Designing a nanobody against a helical surface of shikimate kinase

A protein surface that mixes hydrocarbon with polar and charged groups poses a double problem: a binder must cover the nonpolar parts closely without stranding groups that would otherwise hydrogen-bond to water. The largely helical site considered here, on shikimate kinase from Verrucomicrobiota, is such a surface. All structures and binding effects described below are computed, and none has been measured.

The target sequence is: MEHSQDRMKEQPLKNKRNLYLIGMMGTGKSAVGRIASEKLGLSYLDSDHVIETQTGISVQEIFTRFGENKFRKLEESFVKEGHDPDGNLVSCGGGLCIAAGMLERIKTMGLVICLWANPETILTRTRSDSNRPLLQVESPLAEIKRILAERESRYLSAHKVLSTENRSIEQVAQLVIEYYLEQAH

The starting nanobody is: QVQLVESGGGLVQAGGSLRLSCAASGRTRPPLQVGWFRQAPGKEREFVAVVNLVFDRTDYAHSVKGRFTISRDNAKNTVYLQMNSLKPEDTAVYYCAVRPLFPKSNGFAYWGQGTQVTVSS

Modelled complex:
């Protein structure tokens, strides 16, 4: 109790800058985000999950029944008022920062870190996760490259880009933590 | 902050109709739901009707199904309650309330001042 609590006995991160993780599927945003938020004392939020919980409708069902534009408006509402102005780590849906003005807005709201992987690495990681619709196409690698080509200029405009190549989830989380704490000073 | 203003209440004979309006003004958060509630003298506030503004779904208390219709006018940012076949037991103060899309607490967060509906026999 005493030794472990003494090492972890720090002031709460009140008024701490929000941290936003962006990037493609297969870069580990959720797993990295959960580890980093726990160690930084930030509340963990997943933008897709919050929208699903509040609306009672899955993201896939929103797309299918109401269209992508409806979902992007819900994402905009989430960014504007769906979380507190400080104290959060937000794992952003892959398309959240792509719409005009969205990346710029979250960059004014907190620290934005992109988790990066090459298309081949994304394919390998998402193919082993068989619940990815992109793997249901004729050429999954080509589709990953197409999506990334559309998005990479936005992703690379984050405050920091961290490669996940040849790194464990724990190693990437540690890099996120170090960069976040470095930016506190 | 957001303010909700109900209108359209009044005195009506049994069997008659009224249309209530709920208009939002001020800085508004994106709403998930707008509901109508009512409170008769000596009774607790009760649910009447609700519309989900994101997905256009409605629901009603059993006591008003088939007689009341909730609707909205997107251009006017206004929600309506059409009340037909009114009965003396519908006499109450009617309140509109808003449940925001991302509430700080569960439930309806913003309430109007209410409008009186009186149904004479």

Residues are numbered sequentially along each chain, without an antibody numbering scheme. The starting nanobody, which the model cannot place reliably on the target, serves as the current lead until a design improves on it.

The substitution L32I, in CDR1, is predicted to bind worse than the current lead. Neither leucine nor its isomer gives a dependable binding geometry, so there are no contacts to explain the difference.

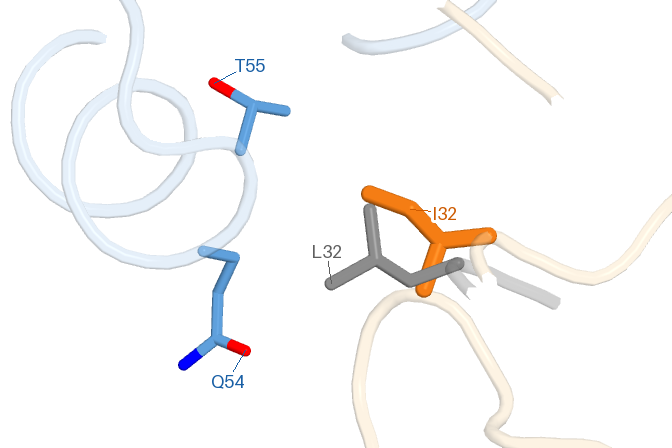
L32I beside target Gln54 and Thr55, with the old side chain gray, the new one orange and target residues blue. Each close-up shows one of several predicted models, with close polar atoms joined by dashes; the text goes by what most predictions agree on, which may be fewer bonds.

F55S, in CDR2, is computed to be unfavorable. It trades an aromatic ring for a small polar group, but with the complex poorly defined before and after, no particular interaction can be blamed.

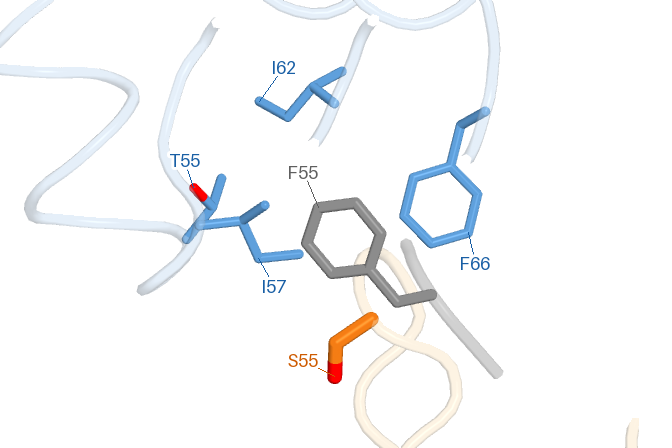
F55S with target Thr55, Ile57, Ile62 and Phe66.

L32F is expected to enhance affinity. A defined complex emerges, in which the binder's Phe32 rests against target Thr55. The broad ring may cover the threonine's methyl group in a way that neither leucine nor isoleucine can. This design becomes the current lead.

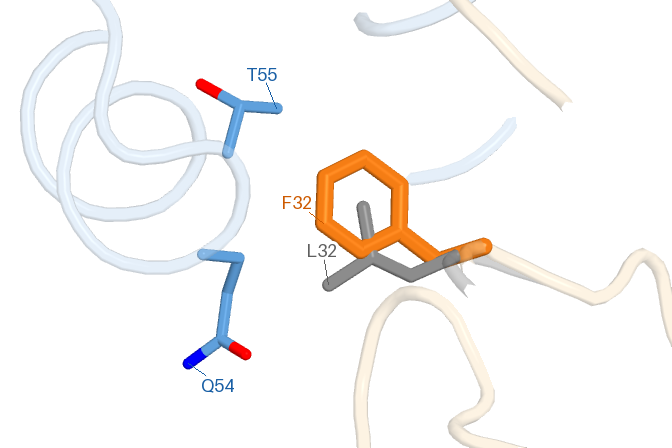
L32F with target Gln54 and Thr55.

In CDR3, the predicted effect of L101V is negative. The binder's Leu101 lies against target Leu74, and with valine the placement becomes uncertain. The shorter side chain probably falls short of its partner.

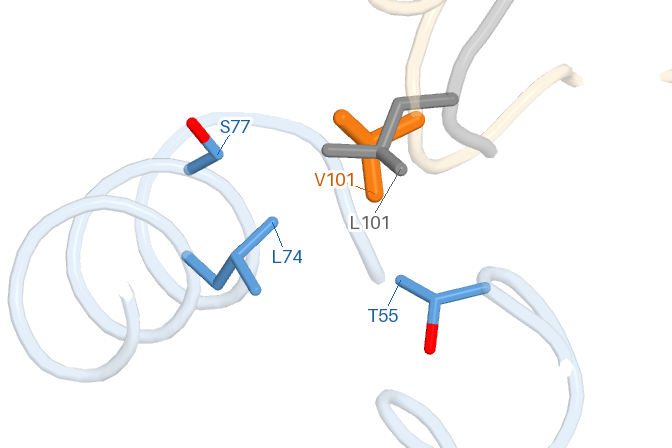
L101V with target Thr55, Leu74 and Ser77.

With L101E, the nanobody is predicted to bind much worse. The leucine pairing with target Leu74 gives way to an ill-defined complex, plausibly because a carboxylate is costly to strip of water beside a hydrocarbon.

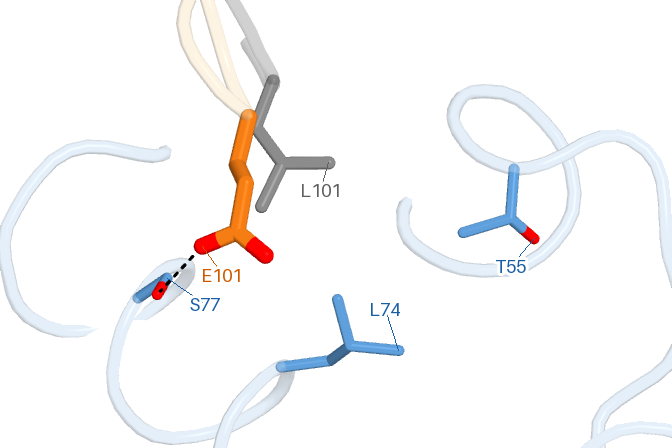
L101E with target Thr55, Leu74 and Ser77.

F55I is computed to be strongly unfavorable. In the current lead, the binder's Phe55 nestles among target Thr55, Ile57, Phe66 and Lys70, whereas isoleucine yields no reliable arrangement. Together with the serine result, this suggests that the patch needs the breadth of a ring as well as nonpolar character.

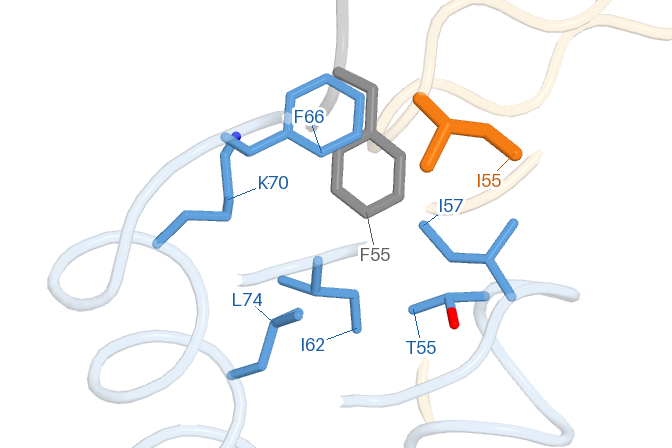
F55I with target Thr55, Ile57, Ile62, Phe66, Lys70 and Leu74.

F102Y, in CDR3, is expected to reduce affinity. The binder's Phe102 is surrounded by target Val50, Gln54, Ser77, Phe78, Glu81 and Gly82, and adding a hydroxyl leaves the binding mode in doubt. So enclosed a space may offer that group neither room nor a hydrogen-bonding partner.

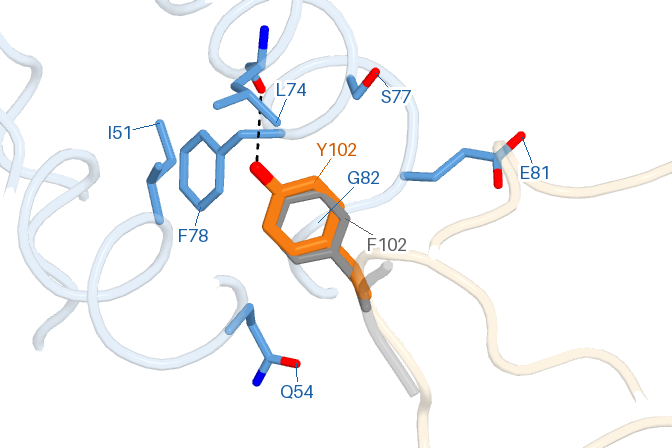
F102Y with target Ile51, Gln54, Leu74, Ser77, Phe78, Glu81 and Gly82.

S105Y, further along CDR3, is predicted to be harmful. The binder's Ser105 has no lasting contact with the target, yet tyrosine unsettles the modelled complex, a result that the contacts leave unexplained.

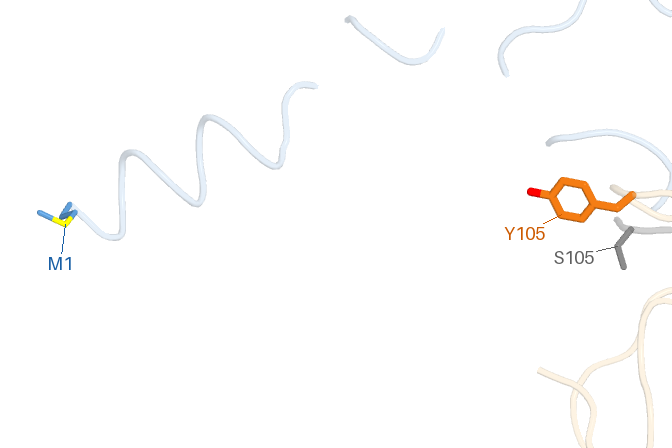
S105Y with target Met1.

For L101R/P103R, the predicted effect is strongly negative. The binder's Leu101 had met target Leu74 and its Pro103 had grazed target Gln54; with both arginines, no convincing complex forms. Charge beside Leu74 is a plausible cause, although the two substitutions cannot be separated.

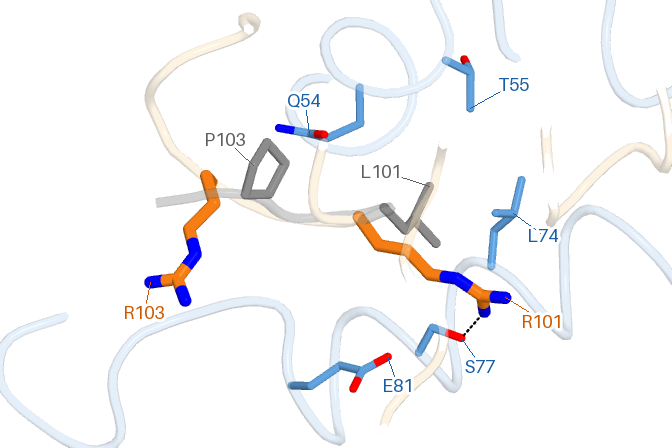
L101R/P103R with target Gln54, Thr55, Leu74, Ser77 and Glu81.

L101F/S105Y is expected to reduce affinity sharply. It replaces the leucine that meets target Leu74 and the noncontacting serine, and the model again fails to settle on a placement. The predicted loss exceeds that of S105Y alone, suggesting that phenylalanine fits position 101 poorly, at least alongside the tyrosine.

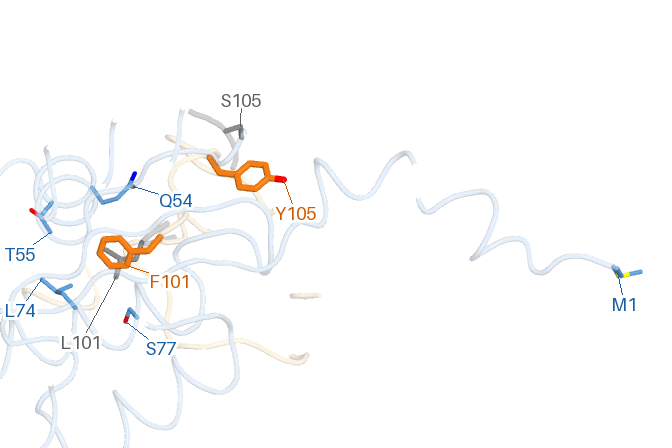
L101F/S105Y with target Met1, Gln54, Thr55, Leu74 and Ser77.

P30S, in CDR1, is computed to be favorable. Where proline only brushes target Glu81, serine hydrogen-bonds to it through both backbone and side chain, and the binder's Arg29 gains a hydrogen bond to the Glu81 backbone. Serine supplies an amide hydrogen and a hydroxyl, donors that proline lacks and that suit a carboxylate. The substitution joins L32F in the current lead.

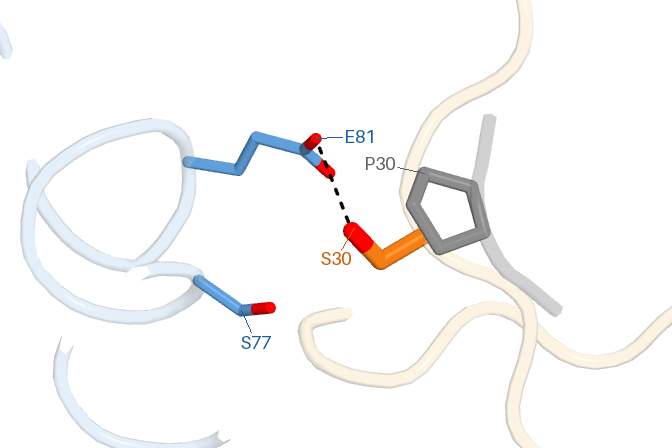
P30S with target Ser77 and Glu81.

P103G is predicted to be helpful. Glycine touches target Gln54 as lightly as proline does, but the binder's Arg99 now hydrogen-bonds to the Gln54 backbone, and its Phe102 also reaches target Ile51. A more flexible CDR3 may let these neighbors seat themselves more closely. The current lead now carries Gly103 as well.

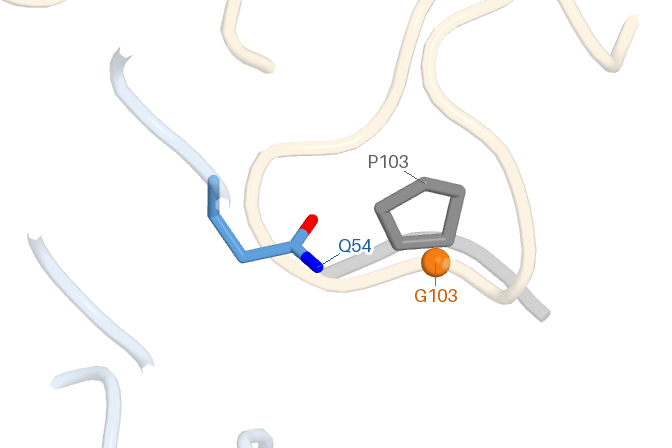
P103G with target Gln54.

The R29N/G103L design is predicted to bind worse. The binder's Asn29 leans on target Glu81 without arginine's hydrogen bond to that residue's backbone, while its Leu103 still only skims target Gln54. A new hydrogen bond from binder Ser30 to target Ser77 evidently does not compensate. The lost bond, reduced loop freedom or both could be responsible.

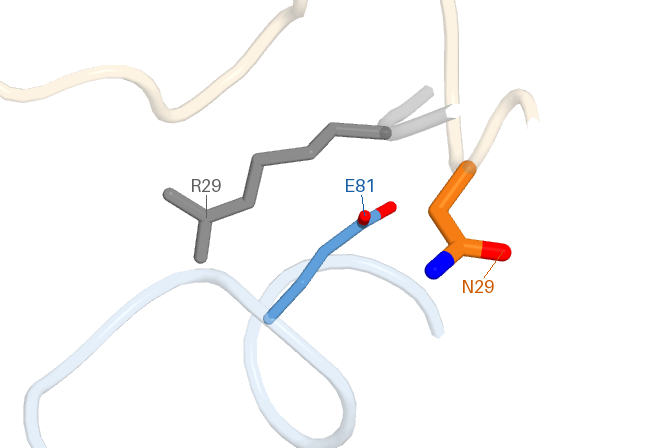
R29N with target Glu81.

P31I/R57S is expected to enhance affinity. Position 31, in CDR1, makes no persistent target contact as either proline or isoleucine. In CDR2, the binder's Arg57 sits near target Arg65, and serine removes this pairing of positive charges without adding a steady contact. Relief of repulsion is a reasonable explanation, but neither substitution is tested alone. Both pass into the current lead.

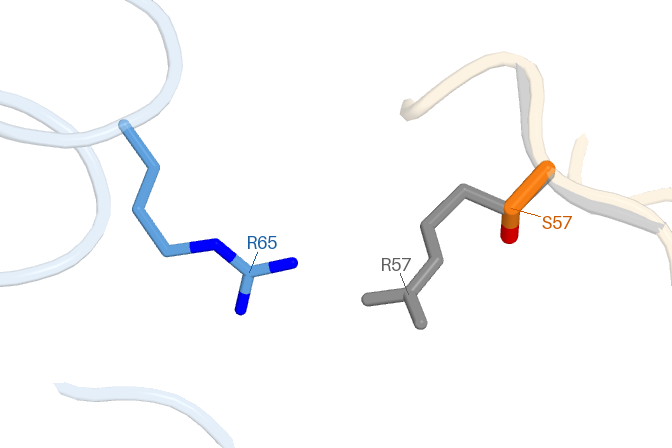
R57S with target Arg65.

S30H is computed to be unfavorable. Histidine lies against target Ser77 and Glu81 but loses the hydrogen bonds that serine makes to Glu81. Its bulkier ring probably prevents the close approach that those bonds require.

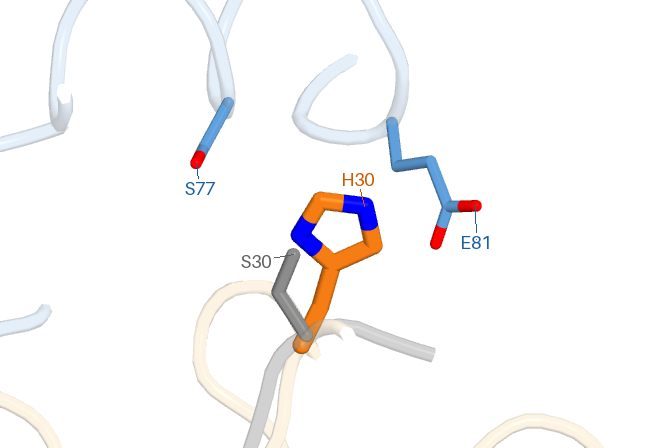
S30H with target Ser77 and Glu81.

The best design overall is therefore P30S/P31I/L32F/R57S/P103G. It is predicted to bind far better than the starting nanobody, although confidence in its modelled interface is only moderate.

Its sequence is: QVQLVESGGGLVQAGGSLRLSCAASGRTRSIFQVGWFRQAPGKEREFVAVVNLVFDSTDYAHSVKGRFTISRDNAKNTVYLQMNSLKPEDTAVYYCAVRPLFGKSNGFAYWGQGTQVTVSS

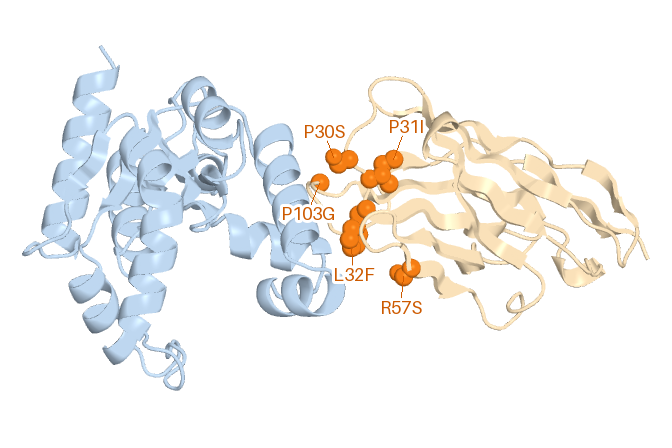
The final complex, with the target pale blue, the binder pale orange and the side chains that differ from the start as orange spheres.

For this target, the predictions favor closely fitted nonpolar side chains supported by hydrogen bonds. Binder Phe32 covers target Thr55, binder Phe55 spans target Thr55, Ile57 and Phe66, and binder Leu101 meets target Leu74. The binder's Phe102 fills the space lined by target Val50, Ile51, Gln54, Ser77, Phe78, Glu81 and Gly82. Among the polar contacts, target Glu81 appears best served by a small donor such as serine at binder position 30, while binder Arg99 bonds to the backbone of target Gln54 and the backbone of binder Val54 bonds to target Lys70. Glycine is preferred at binder position 103.

The predictions argue against aliphatic residues at binder position 32, loss of the ring at 55, shorter or charged side chains at 101, tyrosine at 102 or 105, and proline or histidine at 30. More tentatively, since the evidence comes from paired substitutions, they favor keeping the binder's Arg29, avoiding an aromatic ring at 101 and holding positive charge away from target Arg65.